# Nanobody mutations against a DUF4313 domain-containing protein

The target is a DUF4313 domain-containing protein from Candidatus Borkfalkia.

Target sequence: MISVRFFLKEGYPVSCELKDGENVFFGGVTAQGEFFCEKGVPYPEMMLRALVNKCMDGRIPVLFARDEWGVDLARFGFEREGGKYACPRERLRLPHDCEKAP

Starting nanobody, numbered sequentially along the chain: QVQLVETGGGLVQAGGSLRLSCAASGSTSDIFTMGWFRQAPGKEREFVATILWKKGSTYYADSVKGRFTISRDNGKNMVYLQMHSLKPEDTAIYYCAARIFPPDYSPHSGLYWGQGTQVTVSS

Computed backbone of the complex, before any changes:
């Protein structure tokens, strides 16, 4: 059974865990706007979608990510440069085809 | 690592203009973005503008859109903030910032700050 839930963690405006059976994986967004996740998250788009949704209503003005998610971040509004991604908050979106990356 | 030095701050009347400059030195080859933040007395530091270093794409806070322009000169490792139509609420210490993503398996992106330059806008 796969679930995502949010929780409070000092120093992180947005924090979540993805639970896959007995395994738990952490991810979040730093105060500086960087999306991060533990290596080996089995459903990275599910976690990414949850974090993006929170940031769309948040106060972090520009969001950043590394090319470590295994997901096409451009679908979520990110602009790519040299294996890195940036997105102003107002450009963030949840793509129509949210079950899979192209 | 990266050192940042801001210049161009000062006192200006409302409606006036000012141009801030920031010189980056040190390990600048990995810079992803350069940008400006500001902090008024008793307030939290807030985002003003950022520029993607290679592409030149720019992003602005809503409060400065249409009045401020960020630009860069990669050859000189300079970033600039041209400010027009200044208002008293723009009064703050303005900080240059550089974002560098360290090598693989870094926990978080690195954000480096200059010492800041004071901008004061009188009524």
């Amino acid at each position: 059974m796969i679930s995502v839930r949010f929780f409070l963690k000092e120093g992180y405006p947005v924090s979540c865990e993805l639970k896959d059976g007995e395994n738990v994986f952490f991810g979040g967004v730093t105060a500086q706007g960087e999306f991060f996740c533990e290596k080996g998250v089995p459903y990275p788009e599910m976690m990414l979608r949850a974090l993006v949704n929170k940031c769309m209503d948040g106060r972090i003005p520009v969001l950043f990510a590394r090319d470590e998610w295994g997901v096409d971040l451009a679908r979520f509004g990110f602009e790519r440069e040299g294996g890195k991604y940036a997105c102003p908050r107002e450009r963030l979106r949840l793509p129509h085809d949210c079950e899979k990356a192209p | 690592q990266v050192q940042l030095v801001e210049t161009g701050g000062g006192l200006v009347q409302a409606g006036g203009s000012l141009r801030l400059s920031c010189a980056a030195s040190g390990s600048t080859s990995d810079i992803f973005t350069m940008g400006w933040f500001r902090q008024a007395p008793g307030k939290e530091r807030e985002f003003v503008a950022t520029i993607l270093w290679k592409k030149g794409s720019t992003y602005y806070a809503d409060s400065v859109k249409g009045r401020f322009t960020i630009s860069r000169d990669n050859g000189k490792n300079m970033v600039y903030l041209q400010m027009h139509s200044l208002k008293p609420e723009d009064t703050a210490i303005y900080y240059c910032a550089a974002r560098i993503f360290p090598p693989d398996y870094s926990p978080h992106s690195g954000l480096y700050w200059g010492q800041g330059t004071q901008v004061t806008v009188s009524s």

All structures and binding outcomes here are computed predictions, not measurements.

## K to R at position 55

The binder's K55, in CDR2, forms a salt bridge with target E79 and hydrogen bonds to the backbone of R80 and through its own backbone to E81. With arginine here, predicted binding worsens, so the starting sequence remains the working design.

R55 keeps these bonds but leans on target E81 instead of E79, and binder F32 loses touch with target A86. The bulkier arginine probably fits less neatly despite its matching charge.

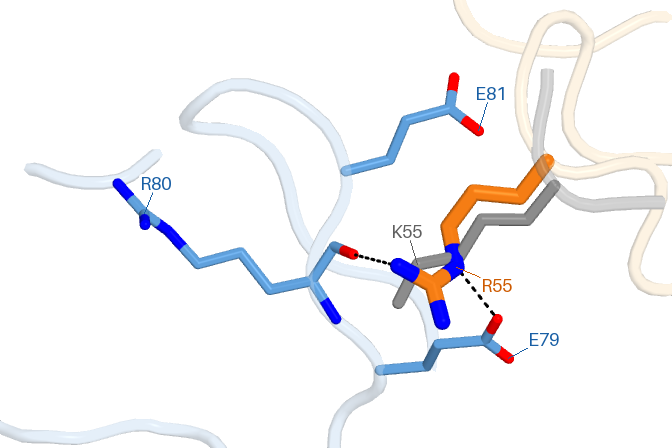
K to R at position 55 beside target E79, R80 and E81, with the old side chain gray, the new one orange and target residues blue. Each close-up shows one of several predicted models, with close polar atoms joined by dashes; a bond that most other predictions lack is treated as absent in the text.

## K to R at position 55 and S to G at position 109

This variant again replaces the lysine paired with target E79, and also changes CDR3's S109, which has no steady target contact. The pair leaves the predicted hold far looser than the working design's, and is dropped.

No reliable binding arrangement emerges. Since R55 alone costs less, glycine appears to add to the damage, perhaps by making CDR3 too flexible.

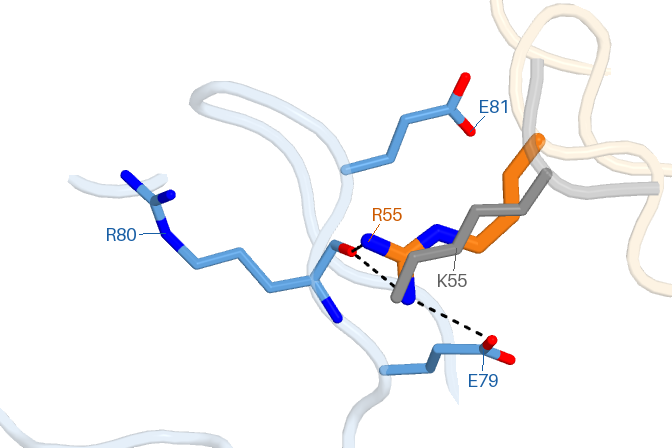
K to R at position 55, with target E79, R80 and E81.

## K to I at position 54

The binder's K54, in CDR2, rests against target E81 and hydrogen bonds to it through the backbone. Compared with the working design, the isoleucine variant shows a predicted gain in affinity, and it becomes the new working design.

I54 keeps both interactions, neither of which needs a charge. In CDR3, R99 gains packing against target Q32 and F101 against F64 and A65, while H108 stops packing against Y12 and T30. The branched side chain may steady CDR2, though the local contacts do not explain the gain.

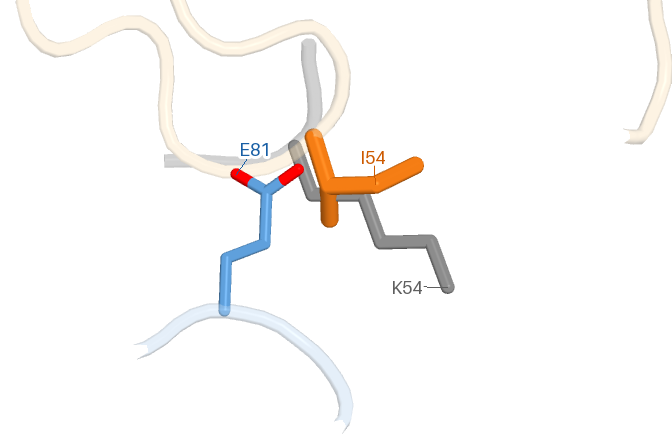
K to I at position 54, with target E81.

## F to V at position 101

The binder's F101, in CDR3, lies among target E34, F64, A65, R66 and K84. Valine appears highly detrimental to predicted binding, and F101 stays.

V101 reaches only R66 and K84. Nearby, binder P102 loses its backbone hydrogen bond to target R66, and binder Y105 loses target Y12 and E34. Valine is probably too small to fill the site and anchor the loop.

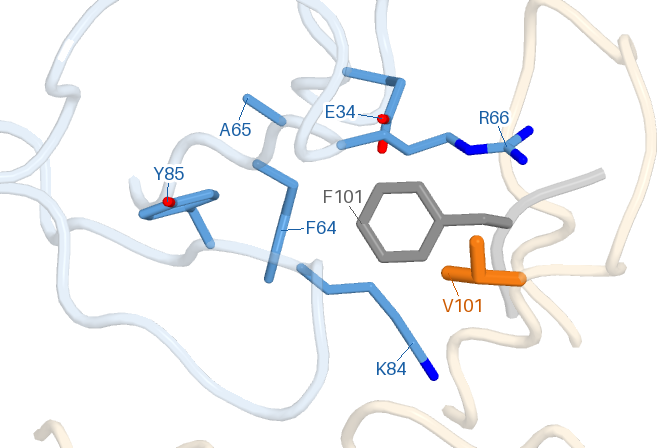
F to V at position 101, with target E34, F64, A65, R66, K84 and Y85.

## S to K at position 57

The binder's S57, in CDR2, hydrogen bonds to target E79. With lysine here, modelled binding worsens sharply, so serine is kept.

The complex cannot be placed with confidence. A positive charge beside a glutamate sounds attractive, but binder K55 and Y59 already engage E79, likely leaving little room for a long side chain.

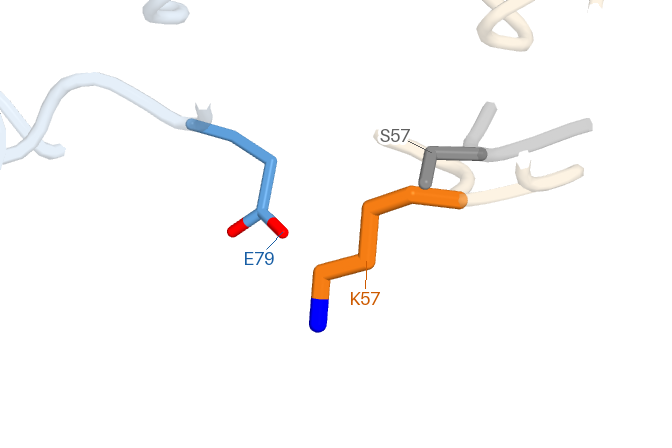
S to K at position 57, with target E79.

## F to Y at position 32

The binder's F32, in CDR1, nestles against target F64, E81, K84, Y85 and A86. Tyrosine leaves the predicted grip much looser, and the working design is unchanged.

The model finds no dependable pose. Tyrosine adds only a hydroxyl, which suggests a snug site where a polar group would be crowded or buried without a partner.

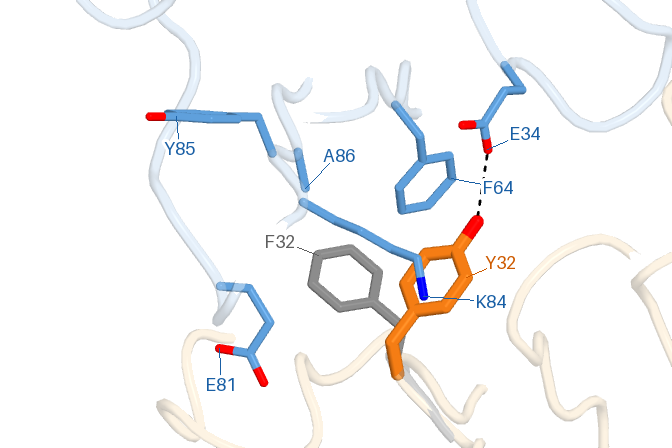
F to Y at position 32, with target E34, F64, E81, K84, Y85 and A86.

## P to K at position 107

The binder's P107, in CDR3, sits against target G11 and Y12. The lysine variant shows higher predicted affinity than the working design and takes its place.

K107 hydrogen bonds to target R66 through its backbone. Binder Y105 trades target Y12 and E34 for E68, H108 settles against T30 and F36, and F101 loses F64. Removing proline's ring probably lets the loop reseat, which may matter more than the added charge.

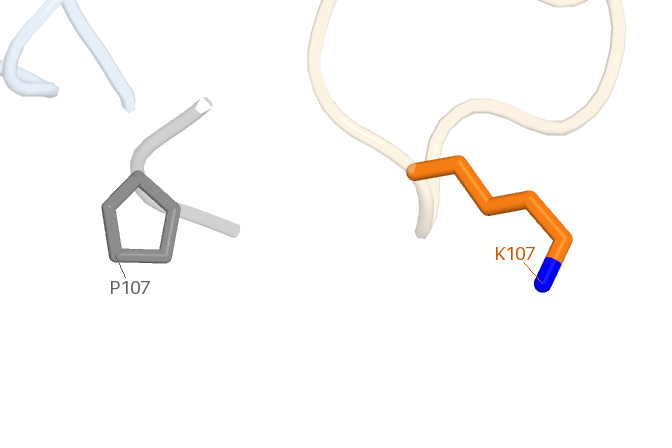
P to K at position 107, with the old binder laid onto the new pose.

## L to Y at position 52

The binder's L52, in CDR2, lies against target E79 and E81. Tyrosine appears very harmful to predicted binding and is not kept.

No convincing complex results. Leucine probably fits against the nonpolar stems of these glutamates in a space that a long, rigid ring would overfill.

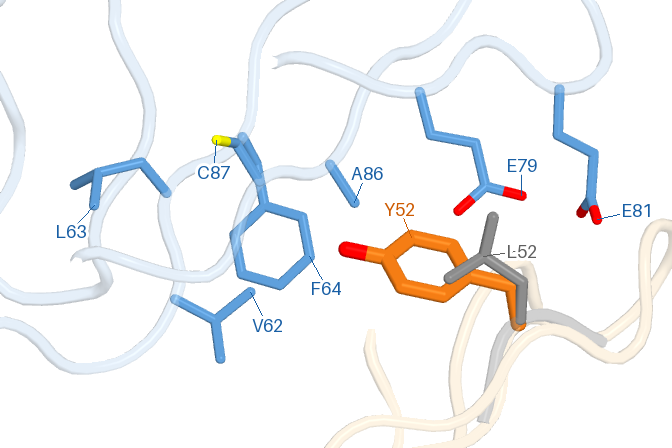
L to Y at position 52, laid onto the earlier design's pose, with target V62, F64, E79, E81 and A86 among the residues drawn.

## W to R at position 53

The binder's W53, in CDR2, only grazes target E81. With arginine here, computed binding worsens greatly, so W53 remains.

R53 is just as peripheral, but binder K55 loses its salt bridge to target E79, and binder F32 and Y59 both lose A86. New CDR3 contacts with target E34 and F36 do not compensate. Tryptophan may support the shape of CDR2, holding its neighbors in position.

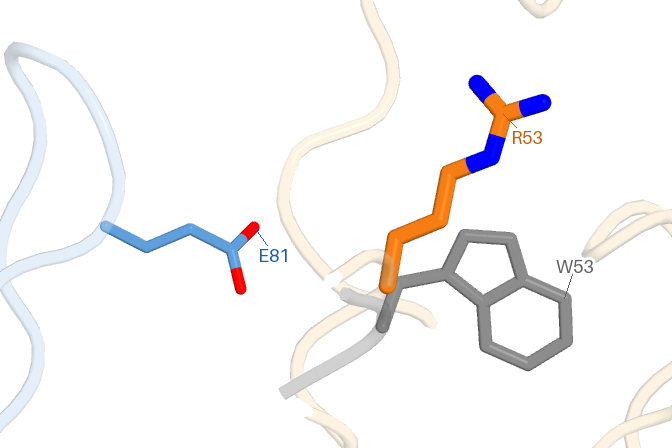
W to R at position 53, with target E81.

## I to N at position 54 and S to W at position 109

The binder's I54 rests on target E81, and in the working design S109 now hydrogen bonds to target E34 through both side chain and backbone. These mutations leave the predicted hold looser, and neither is carried forward.

N54 keeps the E81 contacts, while W109 presses against E34 without hydrogen bonding. Binder R99 gains a salt bridge to E34, but binder K107 loses its bond to target R66. Losing serine's bonds is a plausible cause, though the mutations cannot be judged separately.

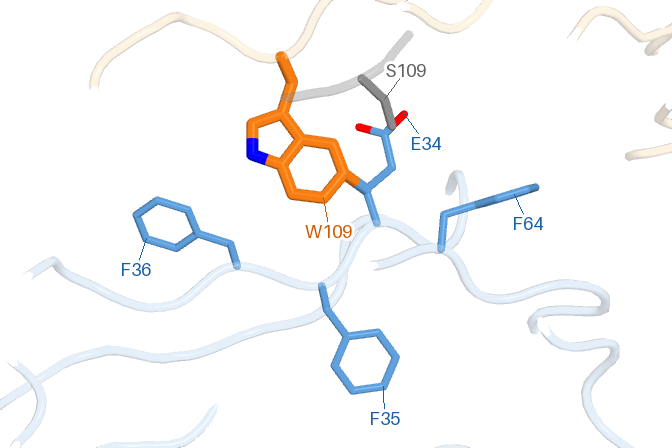
S to W at position 109, with target E34, F35, F36 and F64.

## L to K at position 52

Here the binder's L52 again starts against target E79 and E81. The lysine variant shows a large predicted loss of affinity relative to the working design, and leucine stays.

The binder finds no trustworthy position, despite the acidic neighbors. Taken with the tyrosine variant, this suggests that the site needs compact, nonpolar packing more than charge pairing.

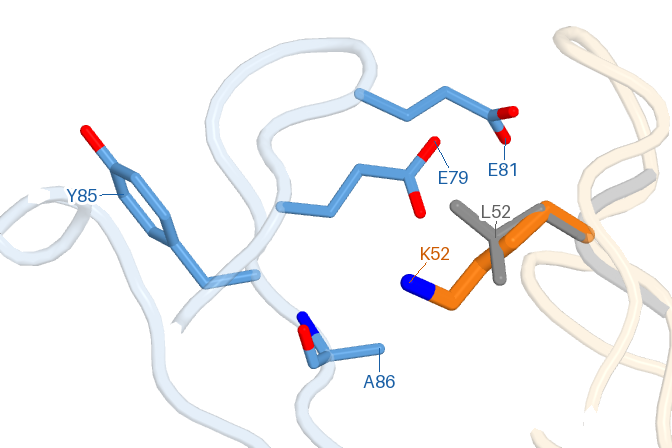
L to K at position 52, laid onto the earlier design's pose, with target E79, E81, Y85 and A86.

## F to W at position 101

The binder's F101 now contacts target E34, A65, R66 and K84. Tryptophan appears strongly detrimental to predicted binding and is set aside.

The model yields no confident arrangement. With valine also unfavorable, phenylalanine seems the best size match, and the larger ring may require the loop to adjust.

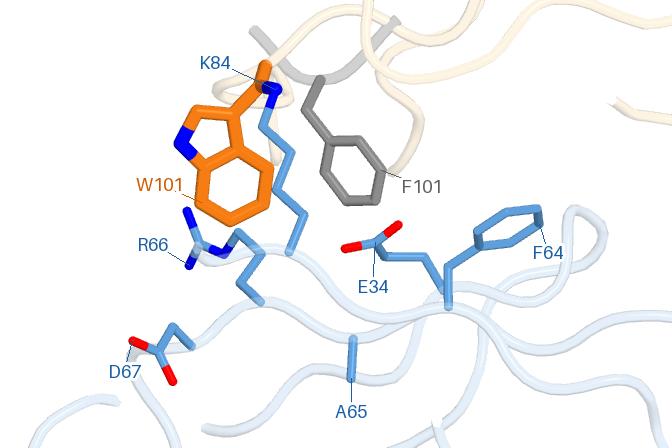
F to W at position 101, with target E34, F64, A65, R66, D67 and K84.

## W to N at position 53 and L to Q at position 111

The binder's W53 brushes target E81, while L111, in CDR3, lies against target Q32 and bonds to it through the backbone. With both replaced, predicted binding worsens markedly, and the working design stands.

The pose shifts, and neither new residue holds a steady target contact. Binder K55 again loses its salt bridge to target E79. That fits a supporting role for W53, but the change at 111 could also contribute.

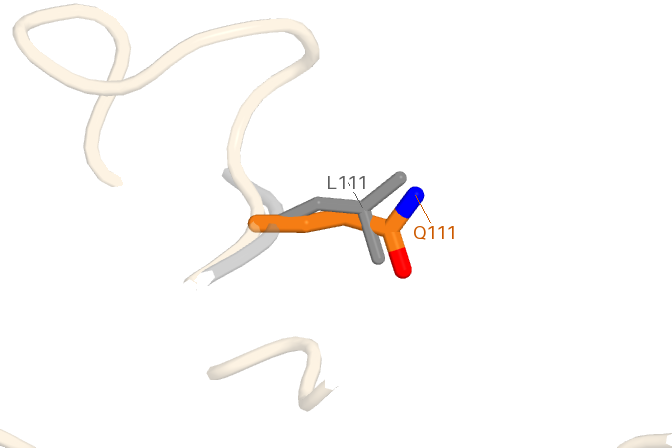
L to Q at position 111, with the old binder laid onto the new pose.

## Y to R at position 105 and G to V at position 110

In the binder's CDR3, Y105 lies against target R66 and E68, and G110 only skims target Q32. The mutations leave the predicted hold tighter, and both enter the working design.

R105 rests along target R66 despite their like charges and hydrogen bonds to the backbone of D67. Binder D104 gains a backbone bond to R66, while L111 loses its own to Q32. V110 makes no steady target contact. The new bonds may help, as may a stiffer loop from valine, but neither mutation can be credited alone.

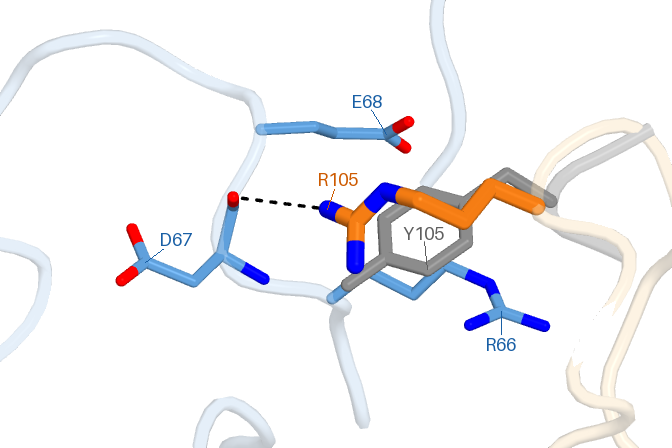
Y to R at position 105, with target R66, D67 and E68.

## S to R at position 109

The binder's S109 hydrogen bonds to target E34 through side chain and backbone. The arginine variant shows a steep fall in predicted affinity against the working design and is discarded.

R109 has no steady target contact. Binder D104 and R105 lose their bonds to target R66 and D67, although R105 gains a salt bridge to E68. A small polar side chain probably seats this loop best, consistent with the glycine and tryptophan variants.

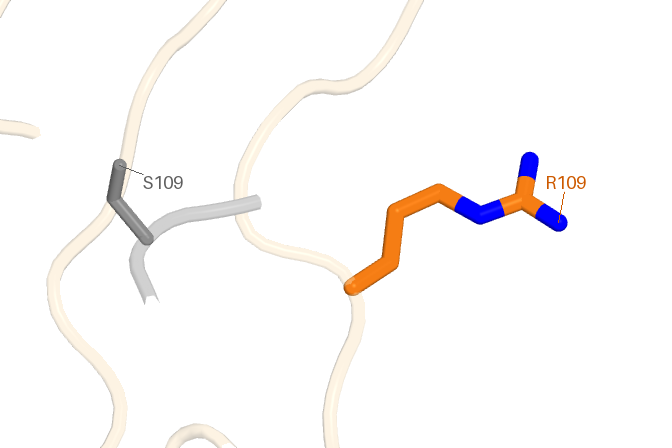
S to R at position 109, with the old binder laid onto the new pose.

## F to W at position 101 and P to E at position 102

The binder's F101 touches target E34, A65, R66 and K84, and P102 bonds to R66 through its backbone. Together these mutations appear detrimental to predicted binding, and neither is kept.

This time tryptophan finds a place, adding contact with target F64 and a backbone bond to K84, while E102 preserves the R66 bond. However, binder F32 loses target A86 and binder Y59 loses target R91. Removing proline may help accommodate the ring, though the working design has also changed since W101 was tried alone. More local contact need not mean a better interface overall.

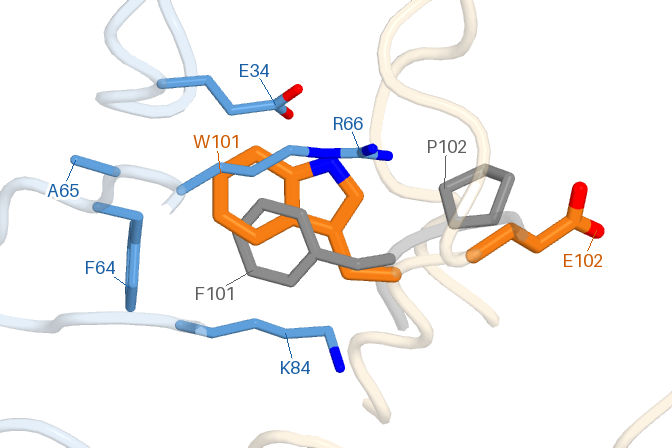
F to W at position 101 and P to E at position 102, with target E34, F64, A65, R66 and K84.

## What the target wants from a binder

The best design carries K to I at position 54, Y to R at 105, P to K at 107 and G to V at 110. It is predicted to bind far better than the start, with a confidently modelled interface.

Final sequence: QVQLVETGGGLVQAGGSLRLSCAASGSTSDIFTMGWFRQAPGKEREFVATILWIKGSTYYADSVKGRFTISRDNGKNMVYLQMHSLKPEDTAIYYCAARIFPPDRSKHSVLYWGQGTQVTVSS

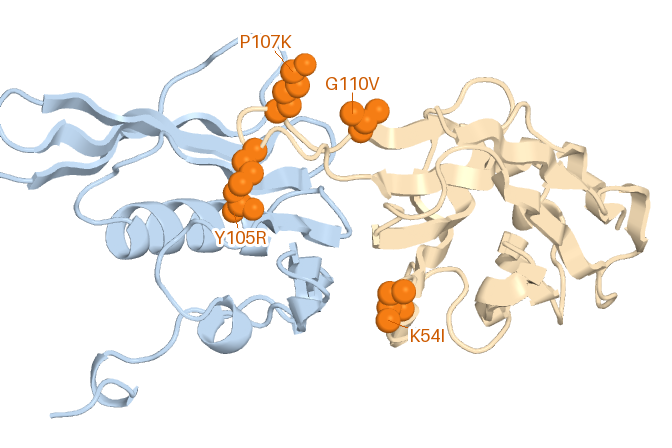
The whole final complex, with the target pale blue, the binder pale orange and side chains that differ from the start as orange spheres.

The predictions favor phenylalanine at binder positions 32 and 101, filling the sites around target F64, K84 and R66. Around target E79 and E81, they favor a closely fitted CDR2: nonpolar L52 and I54, K55 for the salt bridge, small S57 for a hydrogen bond, and W53 as likely support. Binder F47, Y59 and K65 also contact the target, at V62, E79 and E90 respectively, but were not varied.

In CDR3, the predictions favor a loop whose backbone bonds to target R66, with lysine over proline at 107, R105 together with V110, and serine at 109 facing target E34. They disfavor resizing the phenylalanines, replacing W53 because it seems peripheral, or adding long positive side chains at 52, 57 or 109 simply because a glutamate is near.